Reshaping a minibinder against ribosomal protein bS16

A tryptophan, lying on a strand with several arginines nearby, marked the binding site on the target, small ribosomal subunit protein bS16 from Planctomycetota. All structures and changes in binding described here were computed, not measured.

Target sequence: MVRIRLKRMGRRHRPFYRINAIDKRQQRDGRVLENLGWYDPIARDESKQVSLKVDRIKHWLSVGAQPSDTVADLLAKHDVIDPEKRAAQRRARVAGKIEKQEAERRAAEEKARADAEAQAKAAAEAAASAGGDAAAEEPGGDG

Starting 78-residue minibinder: GLDEEYENKFKSMSDEEIREFLNSNPEFVFKILDEVDKLEEKGLNDKEIFEGLKEKFKDDEEVYKYVFAFAVMFLLPQ

Modelled complex:
């Protein structure tokens, strides 16, 4: 329900982001519950690129607020959340995506092989029955 | 207060200098951003947001100066 997201402001050549707790139940624009900080990606000093209300962020996380990927990475970089747990979470998600893609590819290969075998069997049966009966039409005409 | 003086001061500064000024007191920037979020929910444009910030913080002299730095950087045309 509650998410922590970046909200862009400033001119098109001066990106600047607010870090907001928002209520996703009001989907149109998401209702801003609280400003939690800001992120200035152009700042020359990396330590000045972000300013965080750490206690408020930890509060929202403790009640189940879900940070976006970009926010989670910022929080880990600045030790607001455990960087190793964040890295492990990212690794697990990548591994799960790879496993899902492999399962889908394997299932597609199994289906293609089964289809090819079914067609080969039907062709062999049609050829075998041509001497005794009229060849059965292939019922697997897709349709 | 010191509206014209502050506006001219920050307009003469580079973007980098304004950013360093804002970073000197991030708590003040947080107060400003809280009000910006409220004003945006009302559908106000950047000029109206600036006027709203001035009204909100007119009695908070420490934050008031930062309203102008913020506006020059993000709300006012160059």
């Amino acid at each position: 329900m509650v998410r922590i997201r970046l909200k862009r402001m400033g001119r098109r050549h001066r990106p600047f982001y607010r870090i907001n707790a928002i209520d996703k139940r009001q989907q149109r624009d998401g209702r801003v519950l609280e400003n939690l900080g800001w992120y200035d990606p152009i700042a020359r000093d990396e330590s000045k690129q972000v300013s965080l209300k750490v206690d408020r962020i930890k509060h929202w996380l403790s009640v189940g607020a879900q940070p976006s990927d970009t926010v989670a990475d910022l929080l880990a970089k600045h030790d607001v959340i455990d960087p190793e747990k964040r890295a492990a979470q990212r690794r697990a998600r990548v591994a799960g995506k790879i496993e899902k893609q492999e399962a889908e590819r394997r299932a597609a290969e199994e289906k293609a092989r089964a289809d090819a075998e079914a067609q080969a069997k039907a062709a062999a049966e049609a050829a075998a029955s041509a001497g005794g009966d009229a060849a059965a039409e292939e019922p697997g005409g897709d349709g | 207060g010191l509206d014209e003086e502050y506006e001219n001061k920050f307009k003469s500064m580079s973007d980098e200098e304004i950013r360093e000024f804002l970073n000197s007191n991030p708590e003040f920037v947080f107060k400003i951003l809280d009000e910006v979020d409220k004003l945006e929910e009302k559908g106000l444009n950047d000029k109206e947001i600036f006027e709203g910030l001035k009204e909100k913080f007119k009695d908070d002299e420490e934050v008031y100066k930062y309203v102008f730095a913020f506006a020059v950087m993000f709300l006012l045309p160059q």

In the starting model, binder V29, F30 and L33 on helix 3 gathered around that tryptophan, target W38, while helices 2 and 5 reached neighbouring loops. Each mutant carried replacements in the binder and was compared with the template, the best design up to that point.

The first mutant combined L33F with L76I. L33 rested against target F16, R18, N35 and W38, and L76, in the binder's tail, made a backbone hydrogen bond to target R11. The pair was predicted to preserve affinity. F33 added target M9 to the same contacts and I76 kept the bond, suggesting room for a ring at 33 but little benefit.

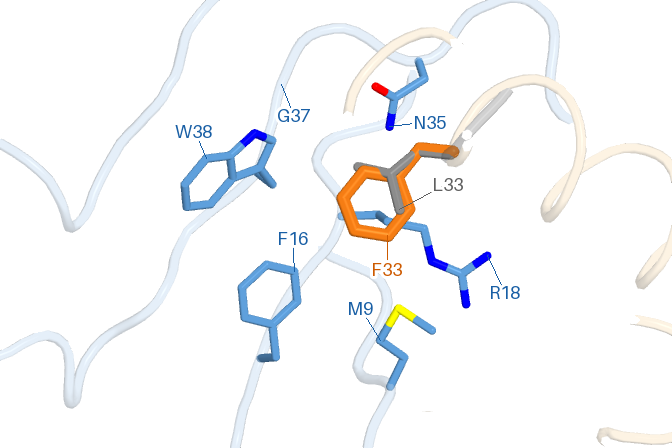
L33F beside target M9, F16, R18, N35 and W38, with the old side chain gray, the new one orange and target residues blue. These views use one predicted model apiece and draw its polar contacts as dashes; only those that persist from model to model count as bonds in the text.

E41Q changed a helix 3 residue that grazed target R31 and V32, and M73W a helix 5 residue with a backbone hydrogen bond to target R14. In the modelled complex, the change was affinity-neutral. W73 leaned on R14 instead, perhaps an even trade.

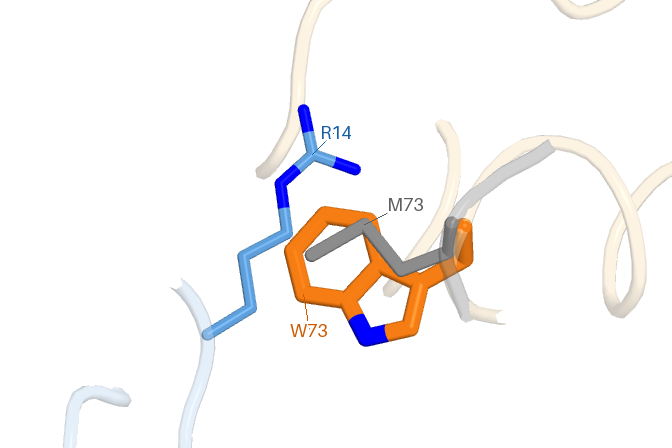
M73W beside target R14.

Y66H altered a helix 5 residue without a lasting target contact. Predicted affinity held steady. The histidine also stayed clear of the target, which probably explained the indifference.

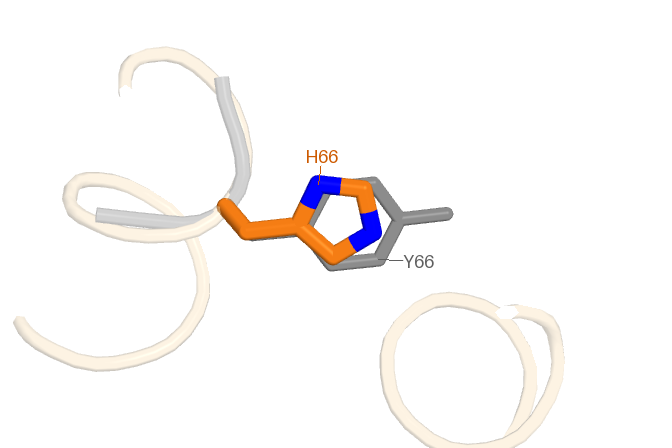
Y66H, with no target residue near enough to draw.

L33R put a charge where leucine met target F16, R18 and W38, while F74Y added a hydroxyl to a helix 5 ring touching target F16. Computed binding was judged worse than the template's. No reliable pose emerged. Arginine among aromatic rings and beside another arginine was the likelier culprit.

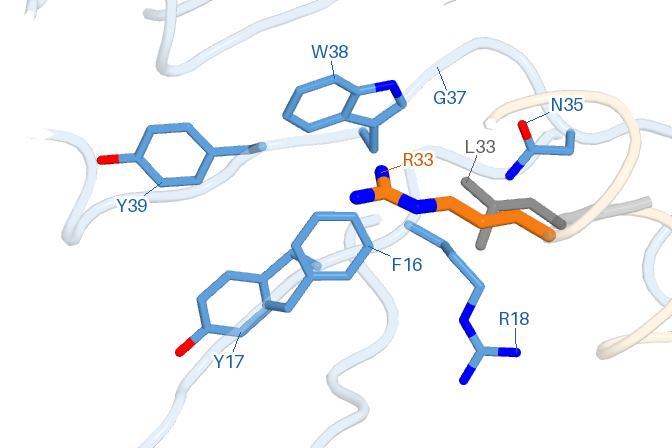
L33R laid onto the earlier pose, near target F16, R18, N35 and W38.

F70D and L75F both lay in helix 5, where F70 touched target M9 and L75 made a backbone hydrogen bond to target R11. Expected affinity diminished. The binder's placement was uncertain, though a carboxylate would plausibly be a poor partner for methionine.

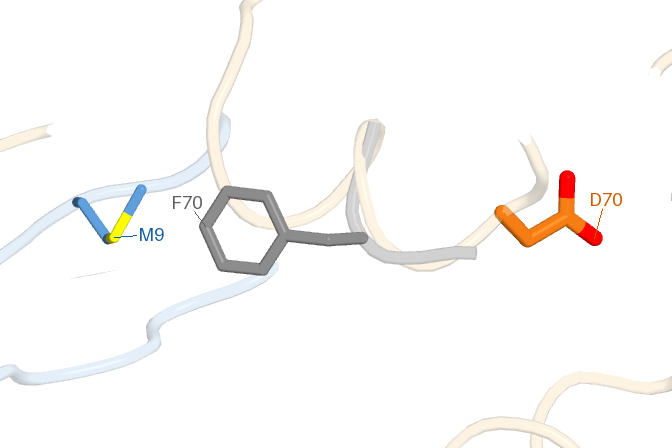
F70D laid onto the earlier pose, near target M9.

D37N neutralized a helix 3 aspartate that formed a salt bridge with target R18 and touched target V32. Predicted affinity rose far above the template's, and this mutant took its place. N37 kept the V32 contact and hydrogen-bonded to both target R18 and N20. An amide can donate as well as accept hydrogen bonds and is cheaper to bury than a carboxylate, which may have outweighed the salt bridge.

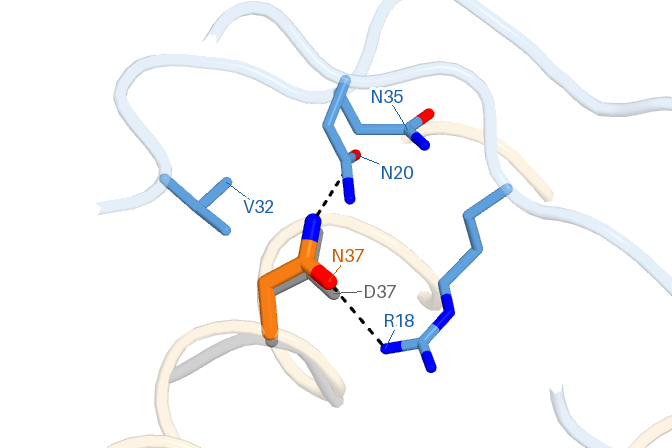
D37N beside target R18, N20, V32 and N35.

L33R was then tried alone, replacing the leucine against target R18, N35 and W38. It was predicted to lower affinity sharply. The complex could not be modelled with confidence, but the isolated replacement supported the idea that this patch disfavored a buried positive charge.

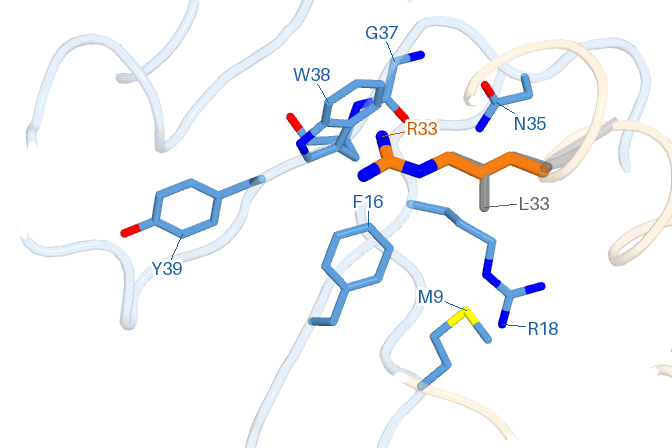
L33R laid onto the earlier pose, near target M9, F16, R18 and W38.

L33W enlarged the same leucine, and E16W replaced a helix 2 glutamate salt-bridged to target R44. Together they were strongly affinity-reducing in the prediction. With no dependable pose, crowding at 33 and the loss of charge at 16 both remained possible causes.

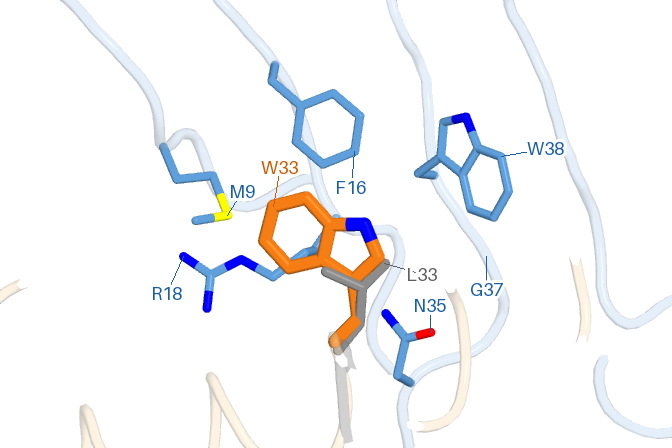
L33W laid onto the earlier pose, near target F16, R18, N35 and W38.

N37Y replaced the amide bonded to target R18 and N20. Computed affinity declined steeply. No trustworthy arrangement was found, and tyrosine was probably too bulky for this polar niche.

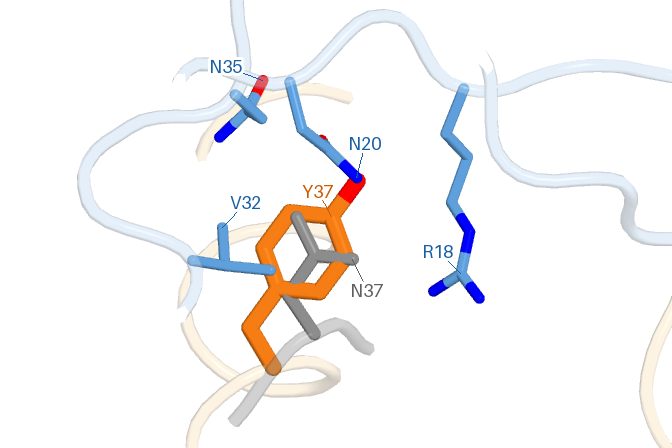
N37Y beside target R18, N20, V32 and N35.

K11R changed a helix 1 residue with no regular target partner, and V36I a helix 3 valine that only brushed target M9 and R18. Predicted binding was judged better, and both entered the template. I36 settled against M9, and binder F70 gained target F16. Since binder R11 still lacked a partner, isoleucine's extra carbon was the likelier cause, though it was not tested alone.

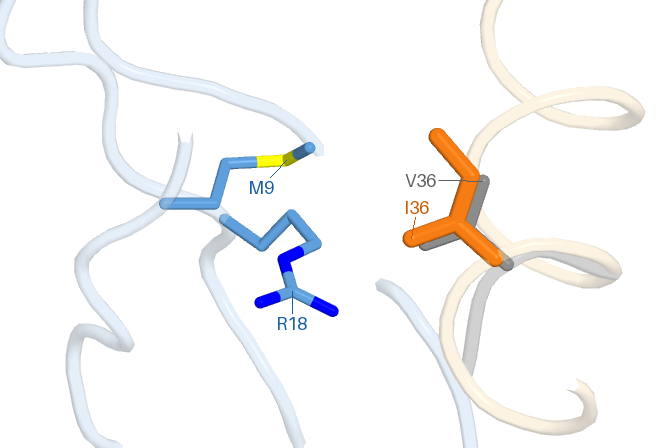
V36I beside target M9 and R18.

E16D shortened a side chain resting on target R44, while D46N neutralized a helix 4 residue with no stable target contact. Expected affinity improved, and both were carried forward. D16 let go of R44, but N46 hydrogen-bonded to the backbone of target G10, and binder F74 formed a backbone-to-backbone bond with target R11. A closer fit to this loop may have outweighed the salt bridges lost from binder D15 and D34.

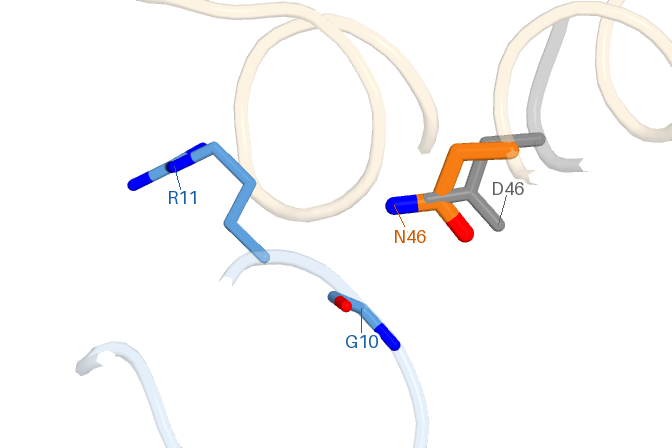
D46N beside target G10 and R11.

N23Y came with F74Y. N23, on helix 2, skimmed target W38 and K48, while the F74 ring lay against target R14, F16 and D40. Predicted affinity stayed about level, so the template was kept. Y23 made fuller contact, and both tyrosines hydrogen-bonded to target D40. However, binder N46 and M73 lost their bonds to target G10 and R11, possibly cancelling the gains.

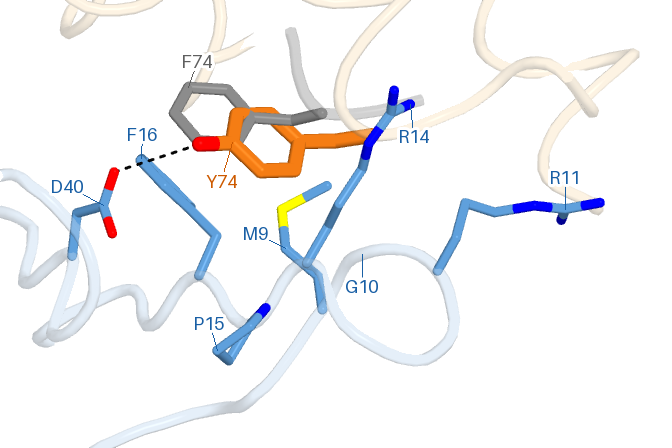
F74Y beside target G10, R14, F16 and D40.

R19F removed a helix 2 arginine salt-bridged to target D40 and close to target R14, and I36D put a charge where isoleucine met target M9 and R18. The pair was predicted to lower affinity greatly. The pose was unresolved, and losing either the salt bridge or the nonpolar packing could have been responsible.

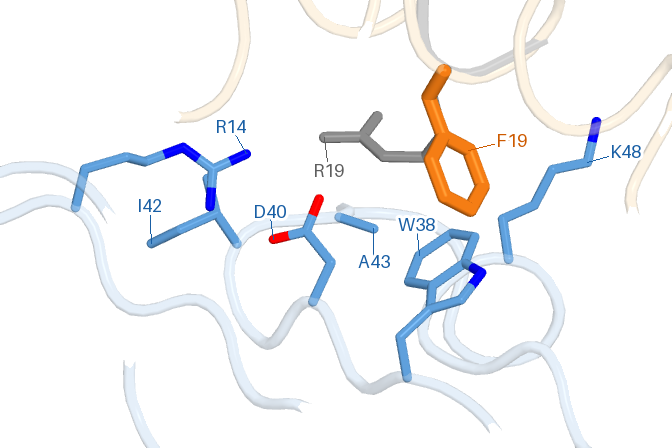
R19F laid onto the earlier pose, near target R14, D40 and A43.

L2I in helix 1 and F21Y in helix 2 changed residues that had no consistent contact with the target. The modelled change was affinity-reducing. Neither new residue engaged the target, and the scattered shifts elsewhere did not clearly explain the result.

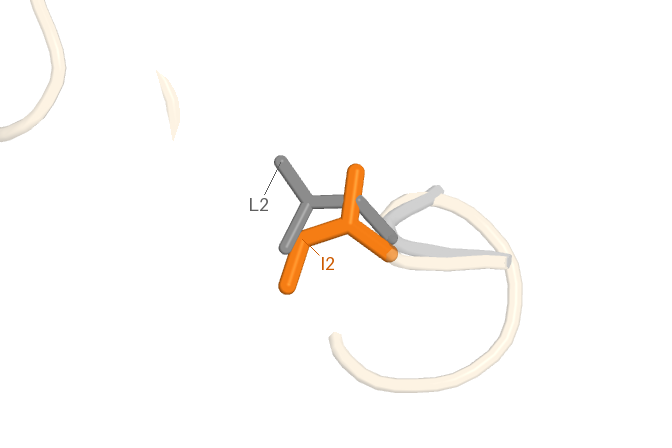
L2I, with no target residue near enough to draw.

N37M and E40M replaced two polar residues of helix 3, the amide bonded to target R18 and N20 and a glutamate salt-bridged to that same R18. Predicted affinity fell a long way. M37 touched target V32 and E34, while M40 hardly reached R18. Nonpolar contact apparently could not substitute for the polar network.

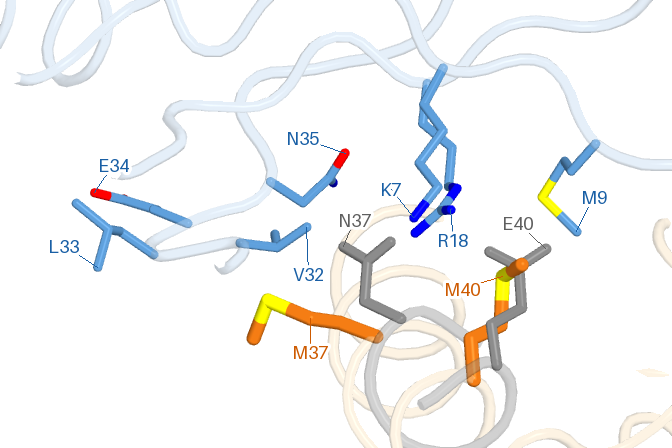
N37M and E40M beside target K7, R18, V32 and E34.

L76F changed the tail residue with a backbone hydrogen bond to target R11. Computed binding was judged worse. F76 lost that contact, and the bond from binder F74 to target R11 also disappeared. Isoleucine had been tolerated here, so the larger ring may have displaced the backbone.

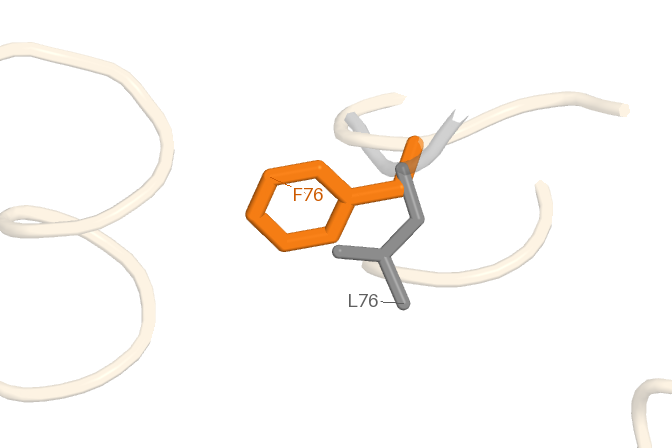
L76F, with no target residue near enough to draw.

R19E reversed the charge near target D40 and R14, and F74R replaced the ring against target R14, F16 and D40. Expected affinity diminished relative to the template. E19 paired with target R14 and R74 with target D40, but each also sat near a like charge. That repulsion, or the lost contacts of binder V29 and N46, may have tipped the balance.

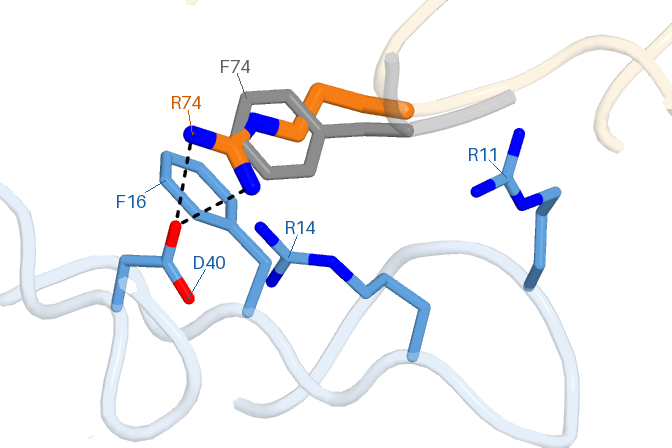
F74R beside target R11, R14, F16 and D40.

D15E lengthened a helix 2 residue just within reach of target R14, while F74Q replaced the ring on target R14, F16 and D40. Predicted affinity remained roughly level, and neither was adopted. E15 formed a salt bridge with R14, and Q74 hydrogen-bonded to it while still touching F16, perhaps compensating for its lost backbone bond to target R11.

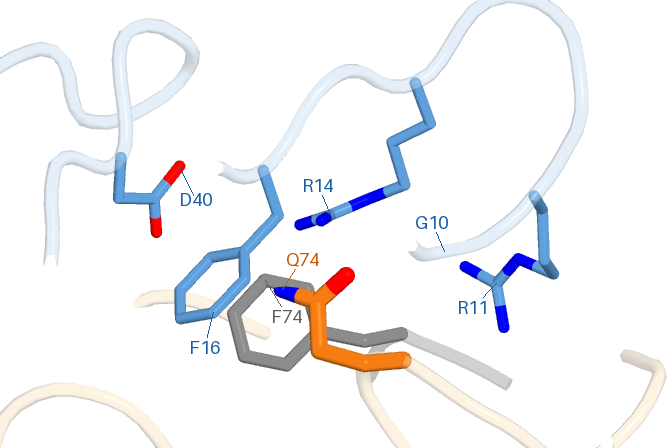
F74Q beside target R11, R14, F16 and D40.

R19E and N37Y together replaced the partner of target D40 and the amide bonded to target R18 and N20. The mutant was classed as strongly affinity-lowering in the prediction. It gave no convincing pose, like N37Y alone, so the tyrosine could have sufficed to explain the loss.

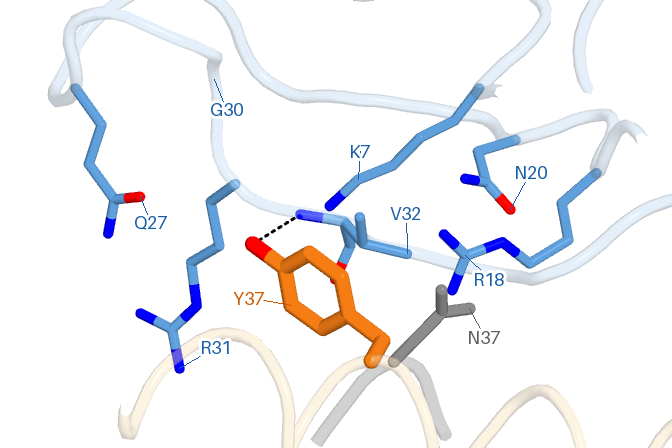
N37Y beside target R18, N20, R31 and V32.

The best design carried K11R, E16D, V36I, D37N and D46N. It had a confidently modelled interface and was predicted to bind far better than the start.

Final sequence: GLDEEYENKFRSMSDDEIREFLNSNPEFVFKILDEINKLEEKGLNNKEIFEGLKEKFKDDEEVYKYVFAFAVMFLLPQ

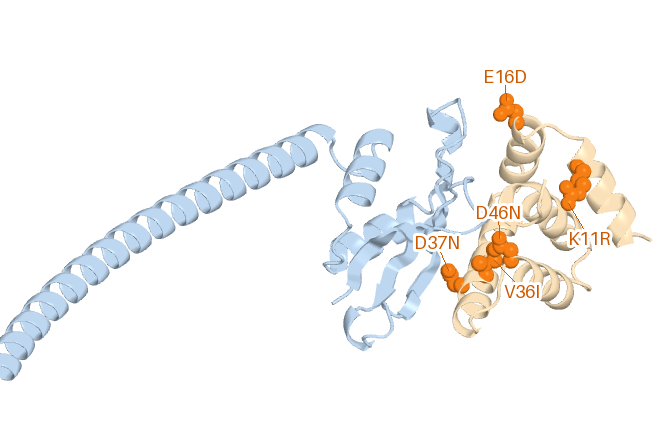
The final complex, with the target pale blue, the binder pale orange and side chains that differ from the start as orange spheres.

For this target, the predictions favored a nonpolar core bordered by well-fitted polar groups. Binder V29, F30 and L33 covered target W38, and binder I36 and F70 covered target M9. Position 33 suited leucine or phenylalanine. The clearest preference was for asparagine at binder 37, bonded to target R18 and N20, with binder E40 also pairing with R18. Binder R19 and E20 supplied opposite charges to target D40 and K48, while binder N46 and the backbone of M73, F74 and L76 held the target loop at G10 and R11. Position 74 was more permissive, accepting tyrosine or glutamine in paired replacements.

The predictions disfavored arginine at binder 33, tyrosine at 37 and phenylalanine at 76. Less directly, because they came in pairs, they also argued against tryptophan at 33, aspartate at 36 or 70, methionines at 37 and 40, and giving up the arginine at 19.